Mutations in a minibinder against ISCU

The starting design was a 63-residue minibinder that rested two helices and a trailing loop against the iron-sulfur cluster assembly enzyme ISCU. Nothing was measured in the lab: all structures and outcomes were computational predictions.

Target sequence: HHLRRRFQGKAGHGQAPPAPPAVVDHYENPRNVGSLDRNAKNVGTGLVGAPACGDVMKLQVEVDENGRIVDARFKTFGCGSAIASSSLATEWVKGKTVDEALKIKNTDIAKELCLPPVKLHCSMLAEDAIKAALADYKLKQDPKKGESEQKAN

Starting design: PLSERELNRLIGRLMMALLDRFEREARRRGEPFDLFAAYEEGARYLEAQGYEVENRPWRVNPQ

The two are predicted to dock like this:
């Protein structure tokens, strides 16, 4: 028997300040939820986390032959701001080239969502997810990388 | 023994693996993937395995 006193009274502050409207919109209507084939050569996958709070973000991009992102998908385990940050990130990278998407900064995401200071790590995690997905994509284009096949086994 | 940060990282990674599995199952059945239903099911699964899944923002307004 290891009962936490009350979820409401002990573990959390119980505080529930109003979320910014943009966060609510992306939380209630998340864009691009899902996944892409991680084994496809034209798909980059970023899996990032924030150990201090346990948030985990998976963001994938599909890049065409011209280096343009034609699809993006996410799944995120975390707070509403983390879900909103990854949702917005997938919307913003679609249609951009790899180089353009790499210019997206956490401060841009935080400003768009009006994130309070205590939630800024959510936008940082989204920027990290974009960078990780694009780095994974770039590694798959390297001819030396082509010999490392994990998809079958 | 795991530190709090190591445990948080493990729980987060386990939850992501479960979300991936639930999405594959929904796709196989031709059903849309419901992110928040998957969160709830994944949390229940991990709690049944003895993990304490405290962060459940999907159950409250995302304030």
């Amino acid at each position: 028997h290891h009962l936490r006193r009350r979820f409401q009274g002990k573990a959390g502050h119980g505080q529930a300040p109003p979320a910014p409207p943009a966060v609510v919109d992306h939380y209630e209507n998340p864009r691009n939820v899902g996944s892409l084939d991680r084994n496809a050569k034209n798909v980059g996958t970023g899996l990032v986390g924030a150990p201090a709070c346990g948030d985990v973000m998976k963001l994938q991009v599909e890049v065409d032959e011209n280096g343009r992102i034609v699809d993006a998908r996410f799944k995120t385990f975390g707070c509403g701001s983390a879900i909103a940050s990854s949702s917005l990130a997938t919307e913003w990278v679609k249609g951009k080239t790899v180089d353009e998407a790499l210019k997206i900064k956490n401060t841009d995401i935080a400003k768009e969502l009006c994130l309070p200071p205590v939630k800024l790590h959510c936008s940082m995690l989204a920027e990290d997810a974009i960078k990780a997905a694009l780095a994974d994509y770039k590694l798959k284009q390297d001819p030396k990388k082509g010999e490392s096949e994990q998809k079958a086994n | 023994p795991l530190s709090e940060r190591e445990l948080n990282r493990l729980i987060g990674r386990l939850m992501m693996a479960l979300l991936d599995r639930f999405e594959r199952e929904a796709r196989r059945r031709g059903e849309p993937f419901d992110l928040f239903a998957a969160y709830e099911e994944g949390a229940r699964y991990l709690e049944a395995q003895g993990y304490e899944v405290e962060n459940r923002p999907w159950r409250v307004n995302p304030q």

The binder's first helix crossed the target's strands. Its Met15 lay on target Phe77, its Met16 on target Val56, Lys58 and Lys75, and its Asp20 and Glu23 offered negative charge to that lysine patch. From the second helix, Phe36 and Tyr39 reached the area around target Tyr27, Phe77 and Ile83. Each variant was made from and compared with the best design so far, called the template.

F36L+W58F reduced predicted target engagement relative to the template. Binder Phe36 had rested on target Tyr27 and Ile83, while binder Trp58 touched target Phe77 and hydrogen bonded through its backbone to target Tyr27. Both replacements were smaller hydrophobic residues, but the variant could not be placed reliably and their effects could not be separated.

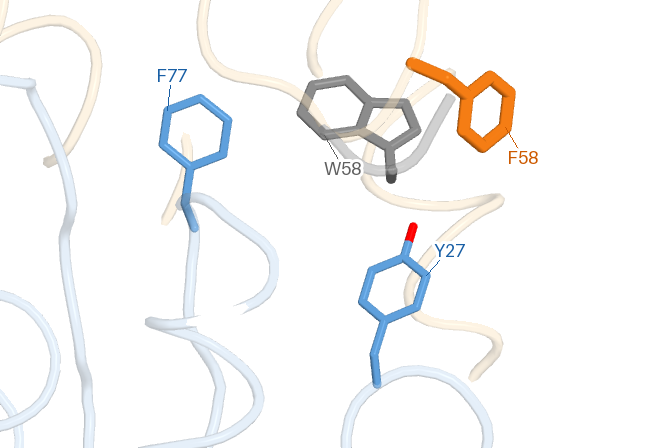
W58F overlaid on the template's pose near target Tyr27 and Phe77, with the old side chain gray, the new one orange and target residues blue. Throughout, dashed lines are the polar contacts of just the one model drawn; the text follows the consensus of the predictions, so the two can differ.

I judged G12K+E23S+R27N+Q63F a heavy loser for predicted binding. Binder Glu23 had hydrogen bonded to target Ser35 and formed a salt bridge with target Lys75, which a short, neutral serine could not do. Binder Gly12 lay close to target Gly54, Val56 and Phe77, where lysine may have lacked room. No dependable complex emerged to test either idea.

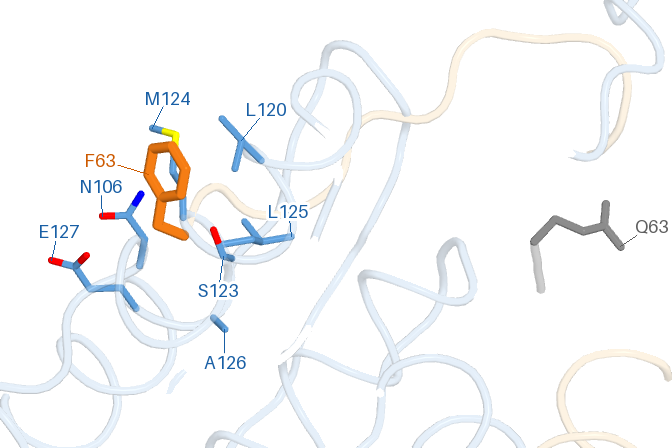
Q63F overlaid on the template's pose, with target Asn106, Leu120 and Ser123 through Glu127.

N8D+R9Y+D20V+W58F was expected to weaken binding. Binder Asn8 had hydrogen bonded to the backbone of target Pro51, and binder Asp20 had paired with target Lys58 and Lys75. Aspartate lacks asparagine's donor group and valine has no charge, so both interactions were plausibly lost, although the variant's placement was uncertain.

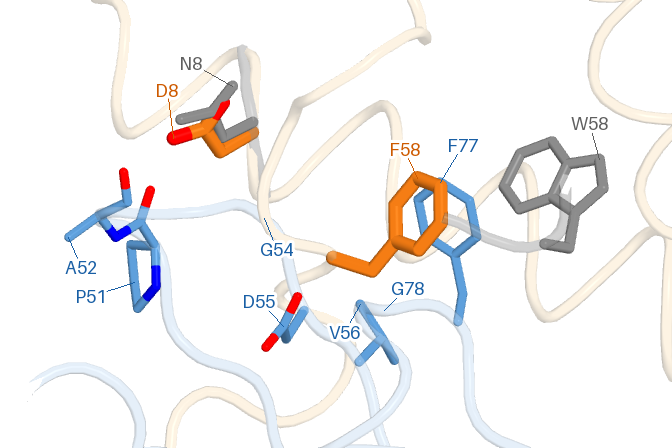
W58F and N8D overlaid on the template's pose, with target Pro51, Gly54, Asp55 and Phe77.

L7R+A37R+E54P+W58K improved modelled engagement, and the variant became the template. Neither new arginine made steady contact. Binder Pro54 grazed target Cys53 and Phe77, while binder Lys58 gave up the tryptophan's contacts and only brushed target Phe7. The binder shifted: its Pro57 left target Gly78 and Cys79, and its Asn55 gained a hydrogen bond to target Asp55. A reseated loop may explain the gain, but no mutation was isolated.

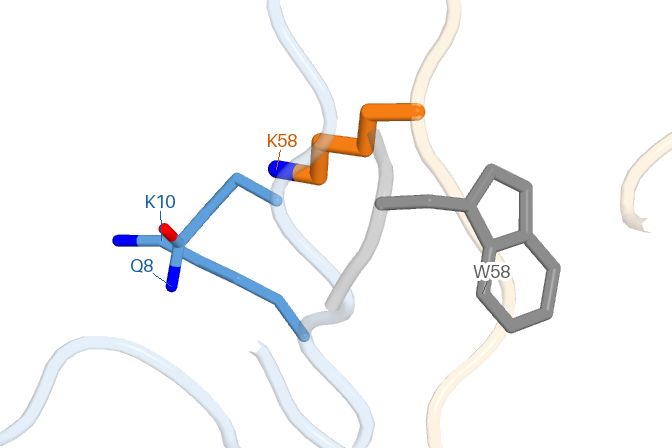
W58K near target Gln8 and Lys10, with the earlier binder overlaid on the variant's pose.

I counted M16Y+Y39M a large loss for predicted binding. Binder Met16 had fitted against target Val56, Lys58 and Lys75, where a rigid ring may have fitted less easily than a flexible chain. Binder Tyr39, by now touching target Phe77 and hydrogen bonding to the backbone of target Gly78, lost its ring and hydroxyl. The new contacts could not be resolved.

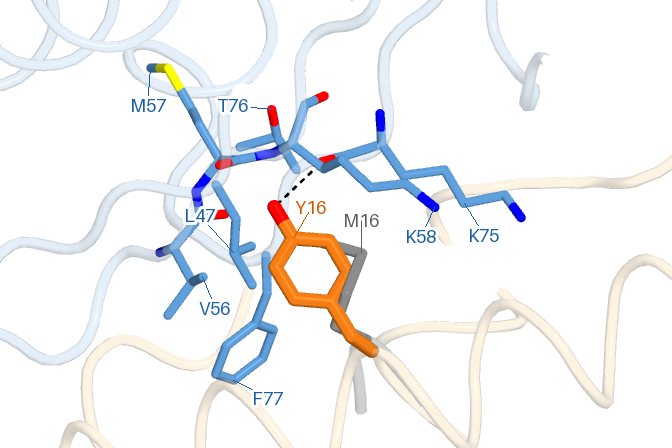
M16Y among target Leu47, Val56, Lys58, Lys75 and Phe77.

E31R+F36M was expected to improve binding, and both mutations were carried forward. Binder position 31 made no steady contact before or after, and binder Met36 leaned on target Tyr27 as the phenylalanine had. The binder moved again, bringing its Tyr39 against target Gly78. Methionine's flexibility may have allowed this settling, though the charge reversal could also have contributed.

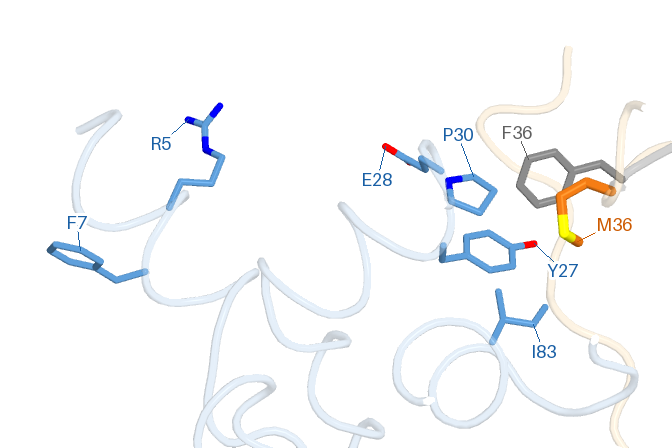
F36M with target Tyr27, Glu28, Pro30 and Ile83.

With R13E+M16H, predicted engagement fell far below the template's. Binder Arg13 had no steady partner, whereas binder Met16 lay against target Leu47, Val56, Lys58 and Lys75. A polar histidine ring probably suited those aliphatic side chains and lysine stems poorly, but there was no trustworthy pose to confirm it.

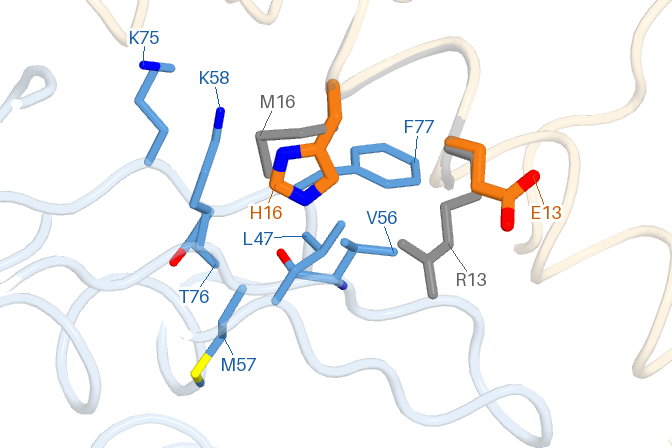
M16H and R13E overlaid on the template's pose, with target Leu47, Val56, Lys58 and Lys75.

I rated F22Y+K58W a loser for predicted binding. Binder position 22 stayed out of steady contact. The restored binder Trp58 kept the backbone hydrogen bond that Lys58 now made to target Tyr27 and also pressed against that residue, while binder Pro57 lost its contact with it. The indole may have competed with the proline for the same surface.

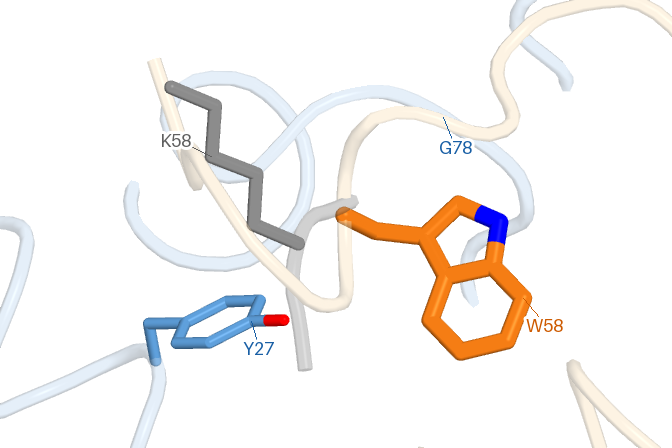
K58W beside target Tyr27 and Gly78.

R9Y+M16I was expected to weaken binding greatly. Binder Tyr9 reached target Gly49 and Val56, where the arginine had only skimmed target Pro51. Binder Ile16 kept both target lysines and added Thr76, but lost Leu47 and Val56. Elsewhere, binder Tyr39 regained target Thr76, while binder Asn8, Ile11 and Glu23 lost packing against target Pro51, Phe77 and Ser35, respectively. Branched isoleucine may have lacked methionine's reach, or the new tyrosine may have displaced the helix.

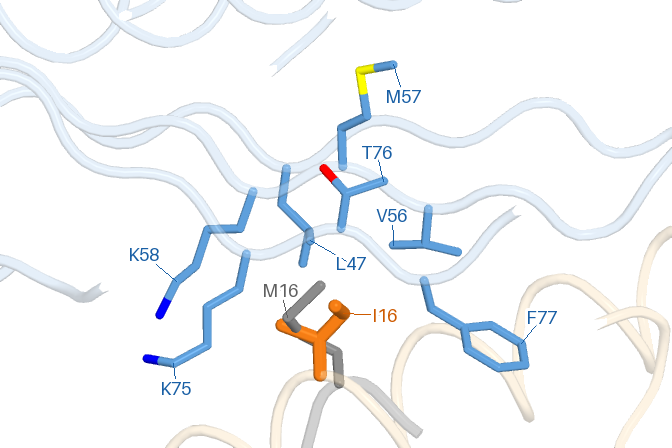
M16I among target Leu47, Val56, Lys58, Lys75 and Thr76.

I11A+L19F+D20E+R59F sharply reduced computed engagement. In the template, binder Ile11 touched target Phe77, binder Leu19 and Asp20 met the target's lysine patch, and binder Arg59 grazed target Tyr27. Glutamate preserved the charge, but extra length and bulk beside target Lys75 may have spoiled the fit. With no reliable placement, the cause stayed open.

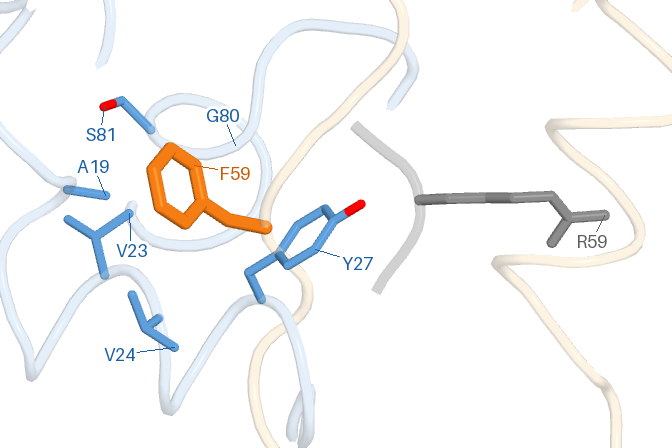
R59F overlaid on the template's pose, with target Ala19, Val24, Tyr27 and Gly80.

I called R5V+V53Y a major loss for predicted binding. Binder Arg5 had stretched across target Pro51 and Ala52, and the short valine hardly reached the proline. Binder Tyr53 kept its predecessor's contact with target Phe77 and added a hydrogen bond to the backbone of target Gly54. However, binder Ile11 came off target Phe77 and binder Asn55 off target Gly78, suggesting that the ring crowded its neighbours.

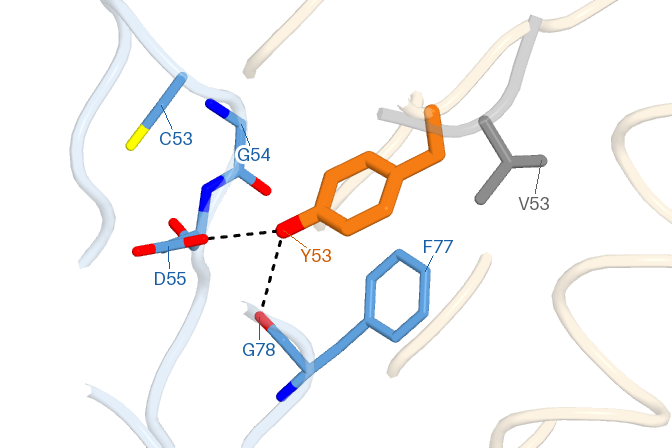
V53Y with target Cys53, Gly54, Asp55, Phe77 and Gly78.

N8H+M15L+R27D+M36Y was expected to make binding much weaker. Binder Asn8 had nestled against target Pro51 and Gly54, binder Met15 against target Phe77, and binder Met36 against target Tyr27, while binder Arg27 just reached target Ser35. Rings and a branched chain may have been awkward in these places, but the variant had no well-defined pose.

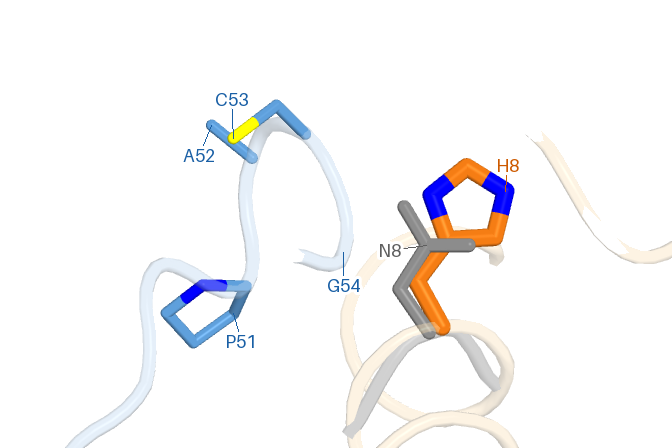
N8H overlaid on the template's pose beside target Pro51 through Gly54.

N8L+F33K left modelled engagement far lower than in the template. Leucine could not supply the hydrogen bond from binder Asn8 to the backbone of target Pro51. Binder Phe33 had covered target Val33 and Lys75, so lysine there would have put like charges together. Either could explain the result, and no dependable structure distinguished them.

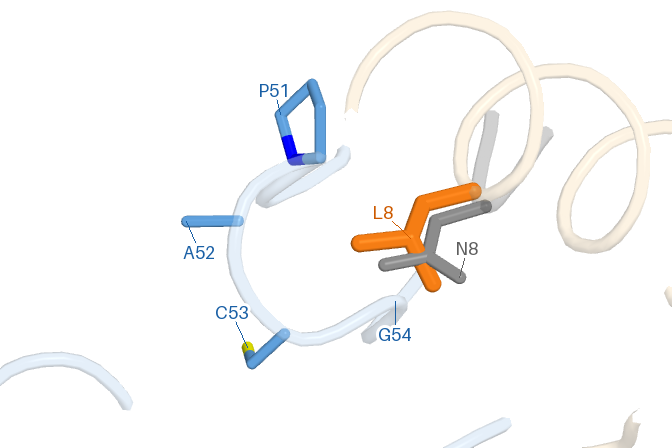
N8L overlaid on the template's pose beside target Pro51 through Gly54.

I judged F33H+V53I a loser by a wide margin for predicted binding. Histidine kept a ring at binder position 33 but offered target Val33 and Lys75 a smaller, more polar one. Isoleucine added bulk where binder Val53 met target Phe77. The complex became uncertain, suggesting that at least one site needed a close match.

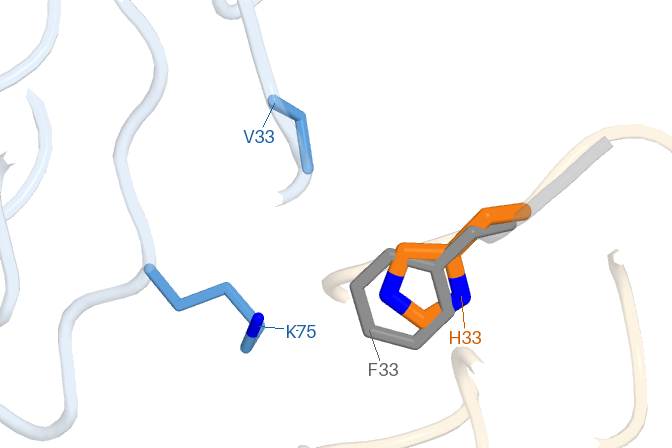
F33H overlaid on the template's pose, with target Val33 and Lys75.

F33P+R59Q was expected to weaken binding severely. Binder Arg59 had made only glancing contact with target Tyr27, so the likelier cause was removal of the binder's Phe33 ring from target Val33 and Lys75. Proline may also have bent the loop between the helices, although the variant could not be positioned with confidence.

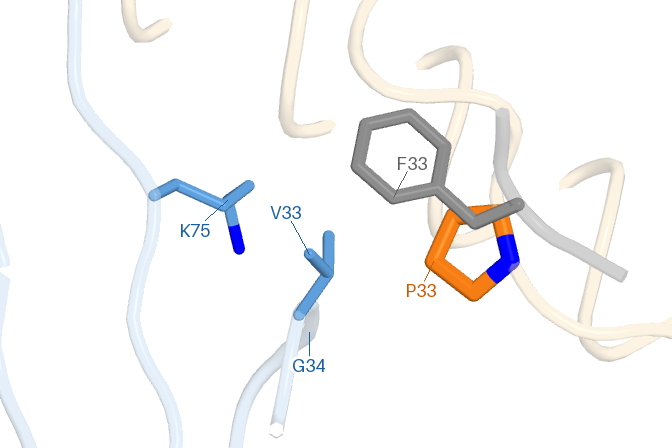
F33P overlaid on the template's pose, with target Val33, Gly34 and Lys75.

The predicted effect of G12D+P54N was a steep drop in engagement. Binder Gly12 had faced target Val56 and Phe77, probably a poor place to bury a carboxylate. Binder Pro54 had lightly touched target Cys53, Gly54 and Phe77, and its replacement may have loosened the loop. No reliable new contacts could be read.

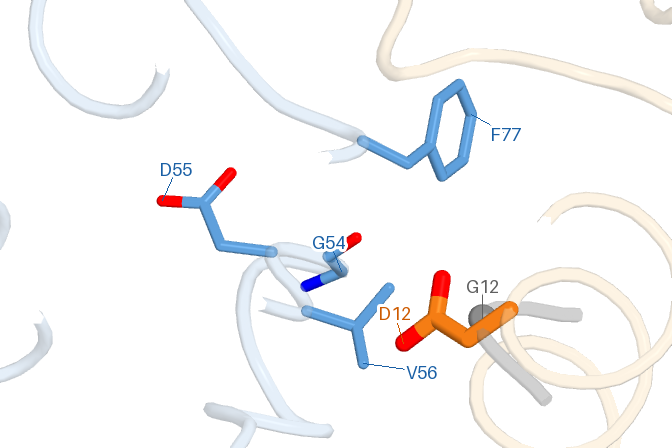
G12D with target Gly54, Asp55, Val56 and Phe77.

I rated D34S+Y39I a big winner for predicted binding, and it became the template. Binder position 34 had no steady contact in either form. Binder Tyr39 had touched target Phe77, Gly78 and Ile83 and hydrogen bonded to the glycine's backbone, whereas isoleucine kept only Phe77. Binder Ile11 also left that ring. The contacts did not explain the gain; a compact side chain may have eased the fit, or serine may have altered the start of the second helix.

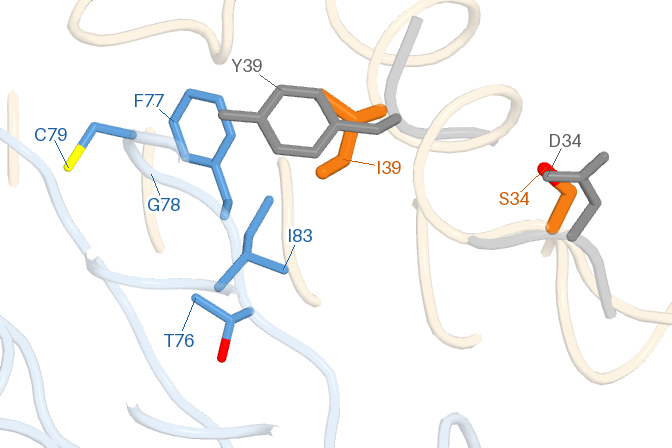
Y39I and D34S with target Thr76, Phe77, Gly78, Cys79 and Ile83.

P54E+N61P was expected to leave binding about as it was, and the template was kept. Binder Glu54 lost the proline's light contacts. Binder Asn61 had touched target Pro18 and hydrogen bonded to the backbone of target Pro17 and Ala19, but its replacement had no steady partner. New contacts may have compensated: binder Leu35 met target Ile83, and binder Asn55 bonded to the backbone of target Gly54.

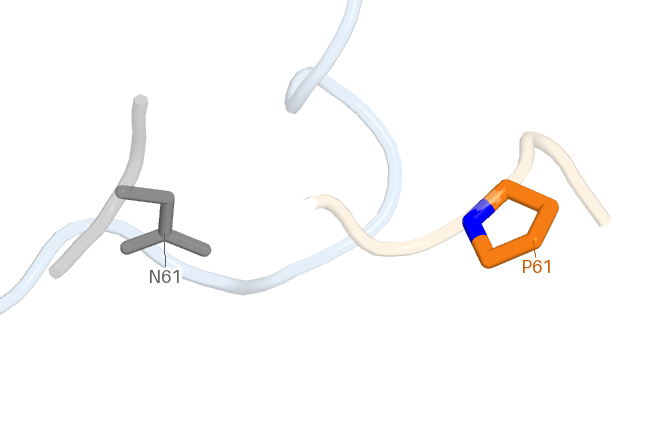
N61P, with the earlier binder overlaid on the variant's pose and no target residue near enough to draw.

The best design overall carried L7R+E31R+D34S+F36M+A37R+Y39I+E54P+W58K. It was predicted to bind far better than the start, with a confidently modelled interface.

Final design: PLSERERNRLIGRLMMALLDRFEREARRRGRPFSLMRAIEEGARYLEAQGYEVPNRPKRVNPQ

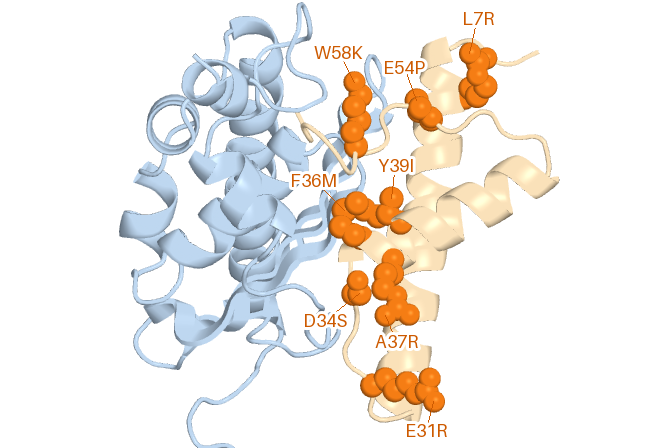
The whole final complex, with the target pale blue, the binder pale orange and side chains that differ from the start as orange spheres.

The predictions favored keeping the first helix's binding face: an amide at binder position 8 for the backbone of target Pro51, glycine at binder position 12, flexible binder Met16 over target Val56, and acidic binder Asp20 and Glu23 for the patch formed by target Lys58 and Lys75. They also favored hydrophobic cover, with binder Leu19, Phe33 and Leu35 around target Lys75 and Val33, binder Met15, Ile39 and Val53 around target Phe77, and binder Met36 and Pro57 on target Tyr27. In the trailing loop, binder Asn55 and Pro62 supplied hydrogen bonds to target Asp55 and Gly80, while binder Asn61 appeared dispensable.

Because mutations always came in groups, these preferences remained inferences. The predictions disfavored variants with rings or branching at binder position 16, charged residues at 12, replacements at 8 or 33, or loss of the acids at 20 and 23. They also disfavored variants with large aromatics at binder positions 53 and 58, even when those rings made new contacts.